Interviewer: The target is a restriction endonuclease from Deinococcus, or possibly one domain of it: MQLNDQLVTEYKSESQRARIMTEYWVGSHIACPRCQGTLTPLSNNARGADFSCANCTQRFQLKSYRGKSKSKLIGAEYRTTLKTHLSEDAPDLLVLRFQRDLTVNEVIHYRKDDICEHHILPRKPLGPNARRAGWQGCMLDLSSIPGTMIFPLIH

The starting nanobody, numbered sequentially along its chain, is: QVQLQESGGGLVQPGGSLRLSCAASGSSFNTLSMGWYRQTPGNQRELVATIFVFGTEIYADSLKGRFTISRENAENTVYLQMNSLKPEDTAIYYCKYRPLGSSGSVLSYWGQGTQVTVSS

Computed backbone of the complex, before any changes:
């Protein structure tokens, strides 16, 4: 089960390449973890979500990373992340881990109701010498949140 | 049982001000945040402002600067100061109380809503 790097031959940014490959892979292989419906890709302006379920309308945000399993993930801009989480249509979280050889190891589903504000931790703002001075990211601490492995299927 | 008591709505002219208040009672849960949402007919409720127990305030982008959220720590009470009101601020305003449930999940309690009408 591998990501398809032929989708990204034109892209140079490692993060953009990973985003494109993982979104395509999820849309092709993952059924909605709430209702088994089809996950439909959303446009770039879908307020912090990458997919919605065609059946139950639940929205999902995809995060991916490479390497060994970890429970603390770098998130997006802190206040925007909180605002998205507070919205009435807040997304659930999908976390995809893969390897350098593009093997997909796992996809874990976290329900929005199990993510609290104290799991969305502010990082220090970028210093005055950074290109985006003052920008503040977040850390997603998933270590105490019950997640459900939806890939691979285990029985 | 958790109850939310909302007040402060009403009719006001454009450019006017209102202060909404909401008090949560009957809860043994630890508070995570309290906030205000608003709804116009035919639309979903939208976030106006939320204040977290740790002090962070979140506002809808279009409303920042005109509205100020605050809370009283000892009383589980949240306020929304609304200044420079415009006709497009006309809506039903709902208090939302978000405590941490005993299962570790976030719970949501809604007030009954209070009408705010801004018209000349």

Designer: Every structure and outcome here is a computational prediction, judged at the interface, with nothing measured.

Interviewer: The first step changes the nanobody's phenylalanine 52 to lysine, in CDR2. What happens?

Designer: The modelled interface deteriorates sharply. Phe52 rests against the target's Leu82, Leu86 and Glu117, whereas the lysine variant has no reliable placement. Lysine could in principle pair with the glutamate, but a charge beside two leucines is probably too costly.

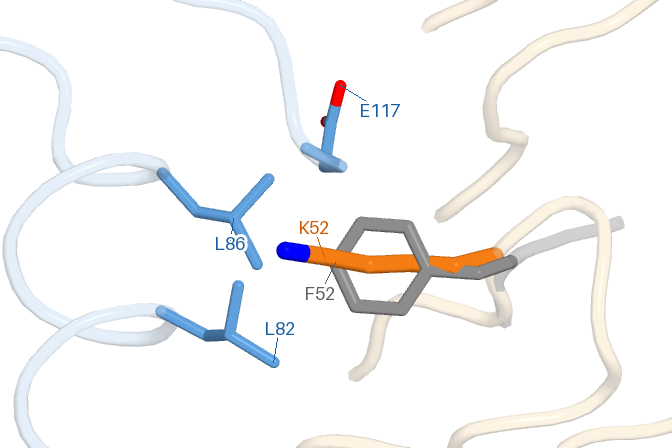
Phenylalanine 52 to lysine, overlaid on the earlier pose by Leu82, Leu86 and Glu117, with the old side chain gray, the new one orange and target residues blue. Only one of the repeated predictions is pictured each time, with dashes for its possible hydrogen bonds; a bond that most other predictions lack is treated as absent in the text.

Interviewer: What about leucine 32 to tyrosine, in CDR1?

Designer: That brings a large deterioration. Leu32 lies against the target's Cys116, and with tyrosine the complex can't be placed with confidence. The longer, rigid ring may not fit there.

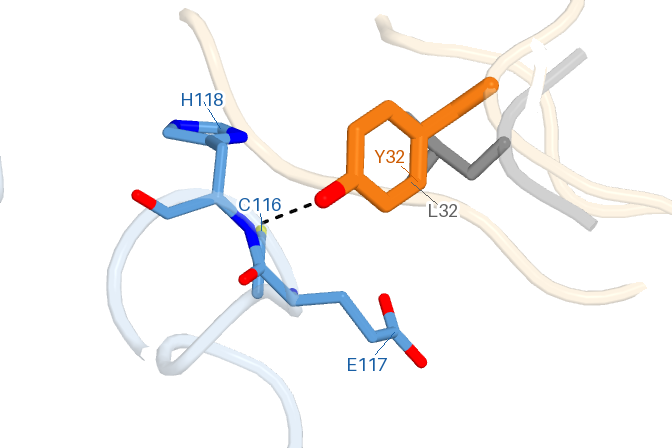
Leucine 32 to tyrosine, near the target's Cys116, Glu117 and His118.

Interviewer: And tyrosine 59 to alanine, in CDR2?

Designer: Again the model deteriorates badly, leaving no dependable pose. Tyr59 only grazes the target's Lys83, so its contacts don't explain this. The ring may support the nanobody's own structure.

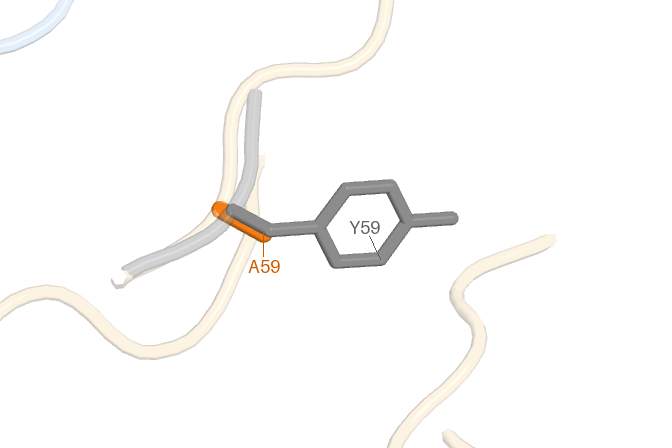
Tyrosine 59 to alanine, with no target residue close enough to draw.

Interviewer: How does threonine 50 to alanine fare, also in CDR2?

Designer: The modelled interface suffers heavily. Thr50 sits against the target's Leu86, and the alanine variant finds no convincing arrangement. Threonine's small, branched side chain plausibly fills a space that alanine leaves open.

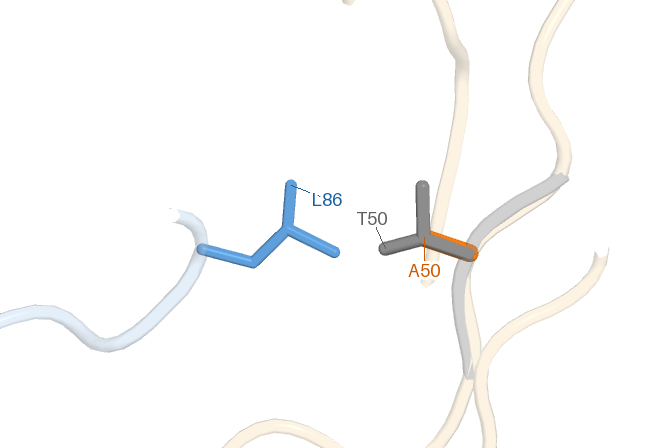
Threonine 50 to alanine, overlaid on the earlier pose beside the target's Leu86.

Interviewer: What comes of proline 99 to alanine, in CDR3?

Designer: The modelled interface improves, and this becomes the working design. Neither residue keeps a steady contact with the target, and the nanobody's Leu32 even loses its packing on Cys116, so the contacts offer no explanation. Proline restricts the backbone, and removing it may let the loop settle more comfortably.

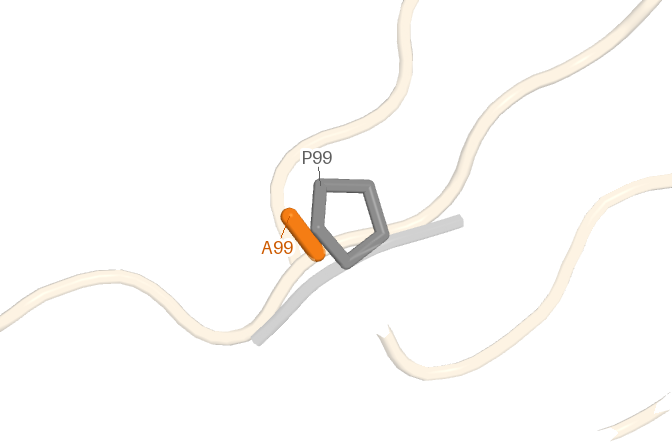
Proline 99 to alanine, with no target residue near enough to show.

Interviewer: With Ala99 in place, what does serine 105 to glycine do in the same loop?

Designer: It makes the modelled interface deteriorate greatly. Ser105 forms a hydrogen bond with the target's Asp114, while glycine has no hydroxyl and merely brushes Asp113, Asp114 and Met149. The nanobody's Ser33 gains a hydrogen bond to Glu117, but that apparently doesn't compensate.

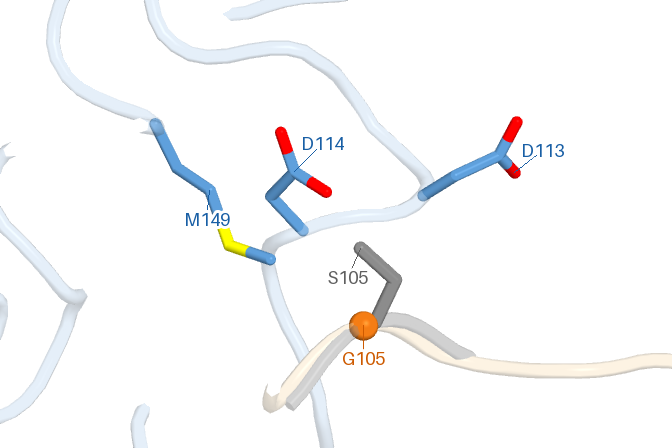
Serine 105 to glycine, beside the target's Asp113, Asp114 and Met149.

Interviewer: And serine 105 to asparagine?

Designer: The deterioration is large here too. Asparagine can donate hydrogen bonds, yet it leans on the target's Met149 instead of bonding to Asp114. The nanobody's Leu32 recovers its contact with Cys116, while its Arg45 loses a backbone hydrogen bond to Glu88. Polarity alone seems insufficient, and serine's short reach probably matters.

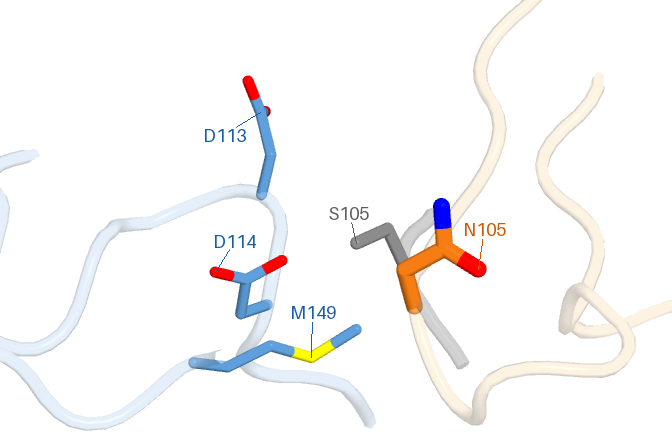
Serine 105 to asparagine, with the target's Asp113, Asp114 and Met149.

Interviewer: Back in CDR2, how about threonine 50 to lysine?

Designer: The modelled interface deteriorates severely. Where threonine meets the target's Leu86, lysine yields no trustworthy pose. Since both a smaller residue and a long, charged one fare badly, I infer a snug site suited to something compact and uncharged.

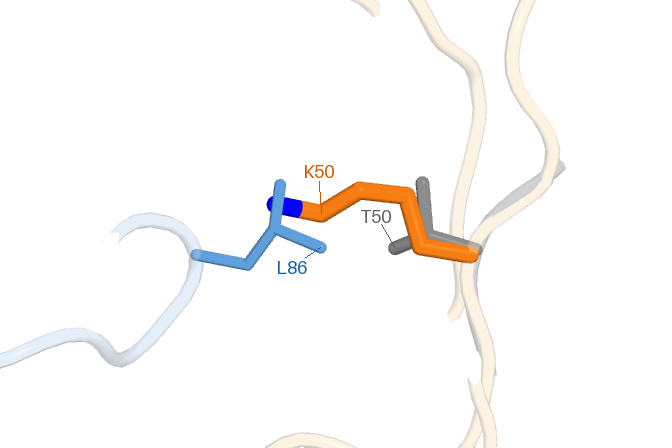
Threonine 50 to lysine, overlaid on the earlier pose next to the target's Leu86.

Interviewer: Further along that loop, what follows from threonine 56 to valine?

Designer: An improvement in the modelled interface, so Val56 joins Ala99 in the working design. Threonine just skims the target's Arg79, and valine lightly touches Tyr78, Arg79 and Leu82. Elsewhere, the nanobody's Leu32 now packs against Glu117, and its framework Trp110 against Glu88. Valine keeps threonine's shape with a methyl in place of the hydroxyl, which may suit this partly nonpolar stretch of helix.

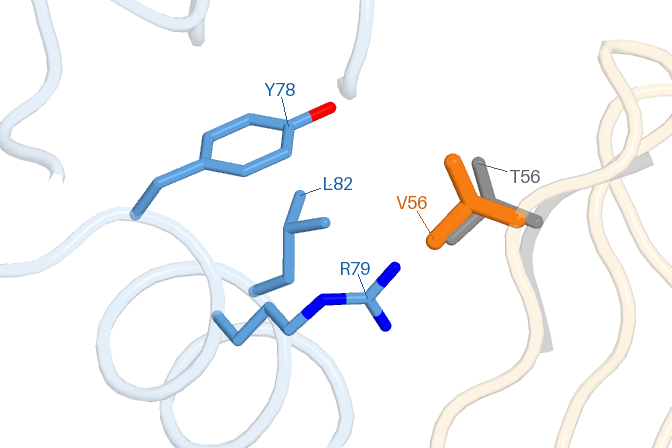
Threonine 56 to valine, alongside the target's Tyr78, Arg79 and Leu82.

Interviewer: The next step is glycine 104 to asparagine, in CDR3. What is the result?

Designer: The modelled interface deteriorates a great deal. Gly104 has only a glancing contact with the target's Met149. With asparagine the nanobody adopts a different pose, and the new residue makes a backbone hydrogen bond with the target's Asn4. The original arrangement may depend on glycine's flexibility or lack of bulk.

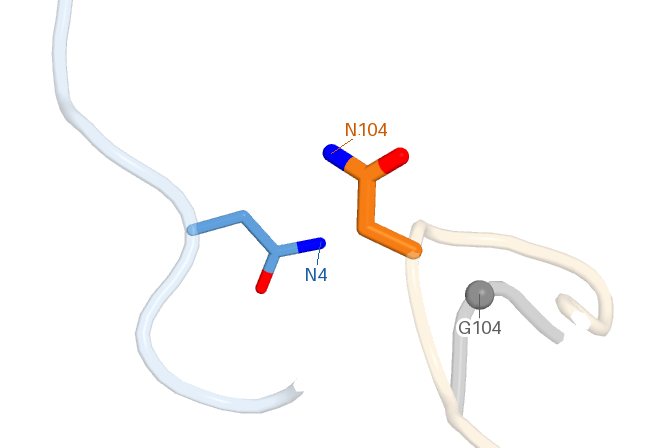
Glycine 104 to asparagine, with the old binder overlaid on the new pose near the target's Asn4.

Interviewer: Returning to CDR1, what about leucine 32 to glutamine?

Designer: A steep deterioration follows. In the working design Leu32 packs against the target's Glu117, but glutamine makes only faint contact with Cys116, Glu117 and His118. The nanobody's Val106 also loses its packing against Asp113. Together with the tyrosine result, this suggests that the position prefers a nonpolar side chain of moderate size.

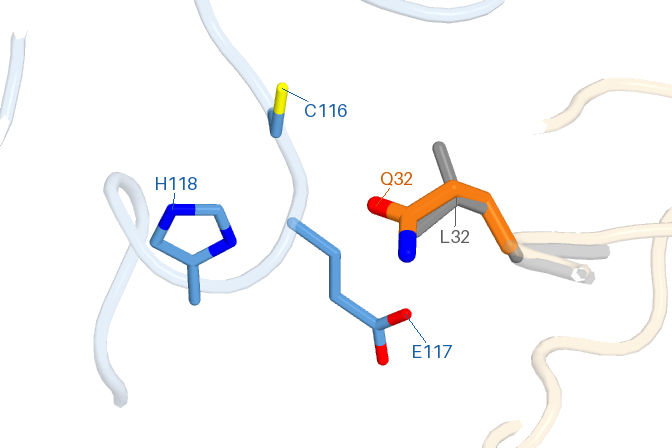
Leucine 32 to glutamine, by the target's Cys116, Glu117 and His118.

Interviewer: How does isoleucine 58 to glutamate turn out, in CDR2?

Designer: The modelled interface deteriorates drastically. Ile58 nestles among the target's Arg79, Leu82, Lys83 and Leu86, and the glutamate variant has no credible pose. Two of those neighbours are positive, but arginine and lysine also have long hydrocarbon stems. With the leucines, these probably form a greasy surface that suits a carboxylate poorly.

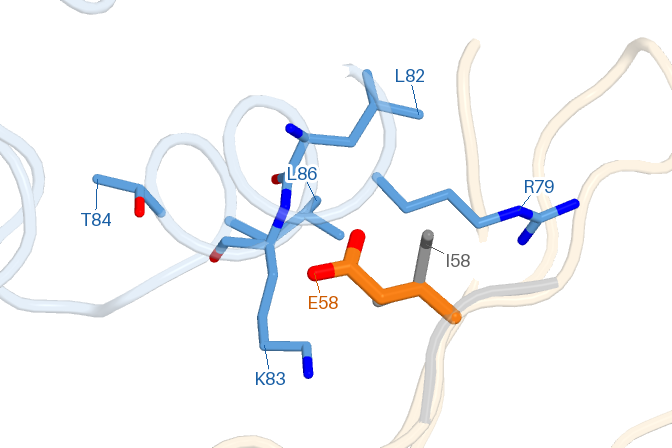
Isoleucine 58 to glutamate, overlaid on the earlier pose among the target's Arg79, Leu82, Lys83 and Leu86.

Interviewer: And phenylalanine 52 to leucine?

Designer: This improves the modelled interface, and the working design takes on Leu52. It keeps phenylalanine's contacts with the target's Leu82 and Glu117 but gives up Leu86. The nanobody's Leu47 and Ile58 also lose their packing on Leu86, and its Phe54 on Glu117. In exchange, its Leu32 adds contacts with Cys116 and His118, and its Ser33 forms a hydrogen bond with Glu117.

Unlike lysine, leucine keeps the site nonpolar, and its smaller size may let CDR1 sit closer to the target.

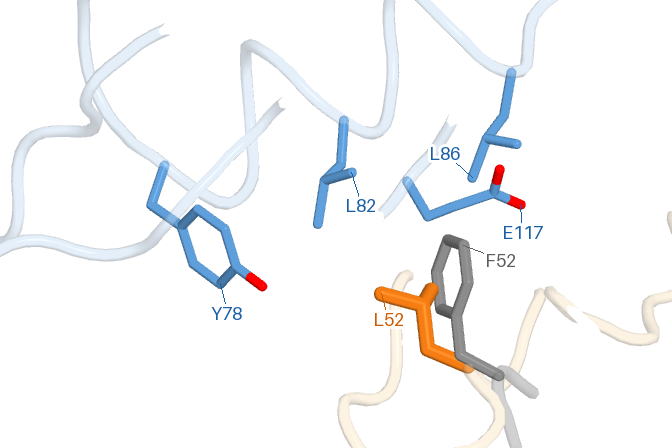
Phenylalanine 52 to leucine, with the target's Tyr78, Leu82, Leu86 and Glu117.

Interviewer: What happens with serine 33 to glutamine, in CDR1?

Designer: The model shows a major deterioration. The serine's hydrogen bond to the target's Glu117 gives way to a complex with no well-defined pose. Glutamine is also a donor, but is probably too long for the space.

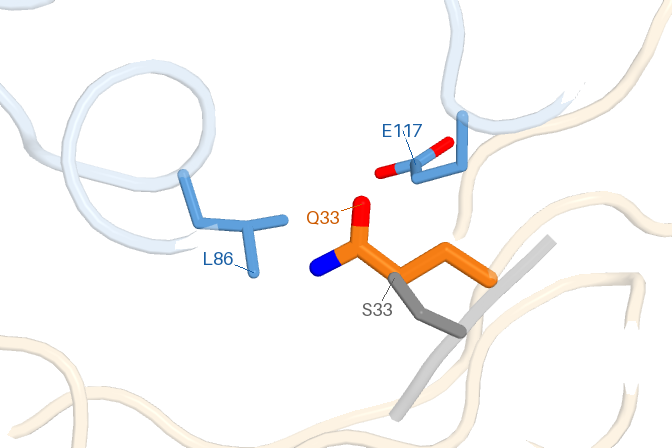
Serine 33 to glutamine, near the target's Leu86 and Glu117.

Interviewer: And serine 105 to aspartate, in CDR3?

Designer: The modelled interface deteriorates, so the serine stays. Its hydrogen bond to the target's Asp114 disappears, and aspartate only brushes Met149. The nanobody's Val106 also loses its backbone hydrogen bond to Asp113. Repulsion from those two target aspartates is plausible, although what all three replacements share is the missing bond to Asp114.

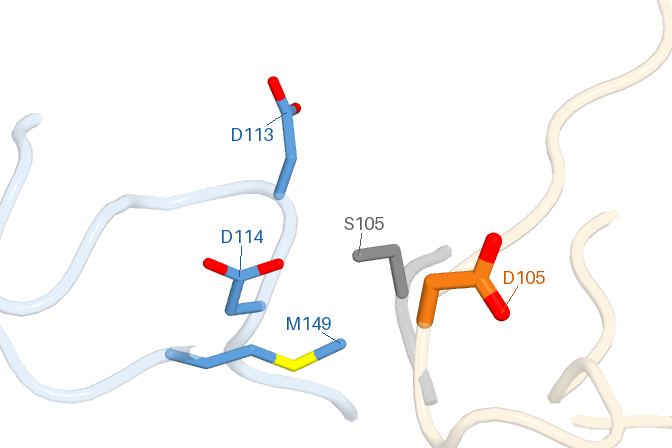
Serine 105 to aspartate, next to the target's Asp113, Asp114 and Met149.

Interviewer: Which design comes out best overall?

Designer: The one combining proline 99 to alanine, threonine 56 to valine and phenylalanine 52 to leucine. Its modelled interface is confidently predicted and greatly improved over the start: QVQLQESGGGLVQPGGSLRLSCAASGSSFNTLSMGWYRQTPGNQRELVATILVFGVEIYADSLKGRFTISRENAENTVYLQMNSLKPEDTAIYYCKYRALGSSGSVLSYWGQGTQVTVSS

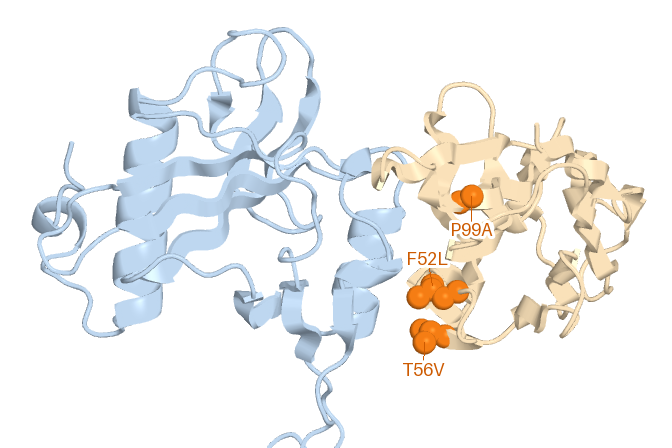
The whole final complex, with the target pale blue, the nanobody pale orange and the changed side chains as orange spheres.

Interviewer: So what does this target want from a binder?

Designer: Along the target's helix from Tyr78 to Leu86, the predictions favor compact, uncharged side chains: the nanobody's Thr50, Leu52, Val56 and Ile58. Around the target's Cys116, Glu117 and His118, they favor the nonpolar Leu32. They also favor two short hydroxyl donors, Ser33 for the target's Glu117 and Ser105 for its Asp114.

The final model has salt bridges too, from the nanobody's Asp61, Lys96 and Arg98 to the target's Lys83, Glu88 and Glu117 respectively, though no step tests them. Among nanobody positions with little or no target contact, the predictions favor alanine over proline at 99, and keeping Tyr59 and Gly104.

They argue against shrinking Thr50, putting a large ring or polar amide at 32, or replacing either serine. They also disfavor charges at 50, 52 and 58, even when an opposite charge on the target lies nearby.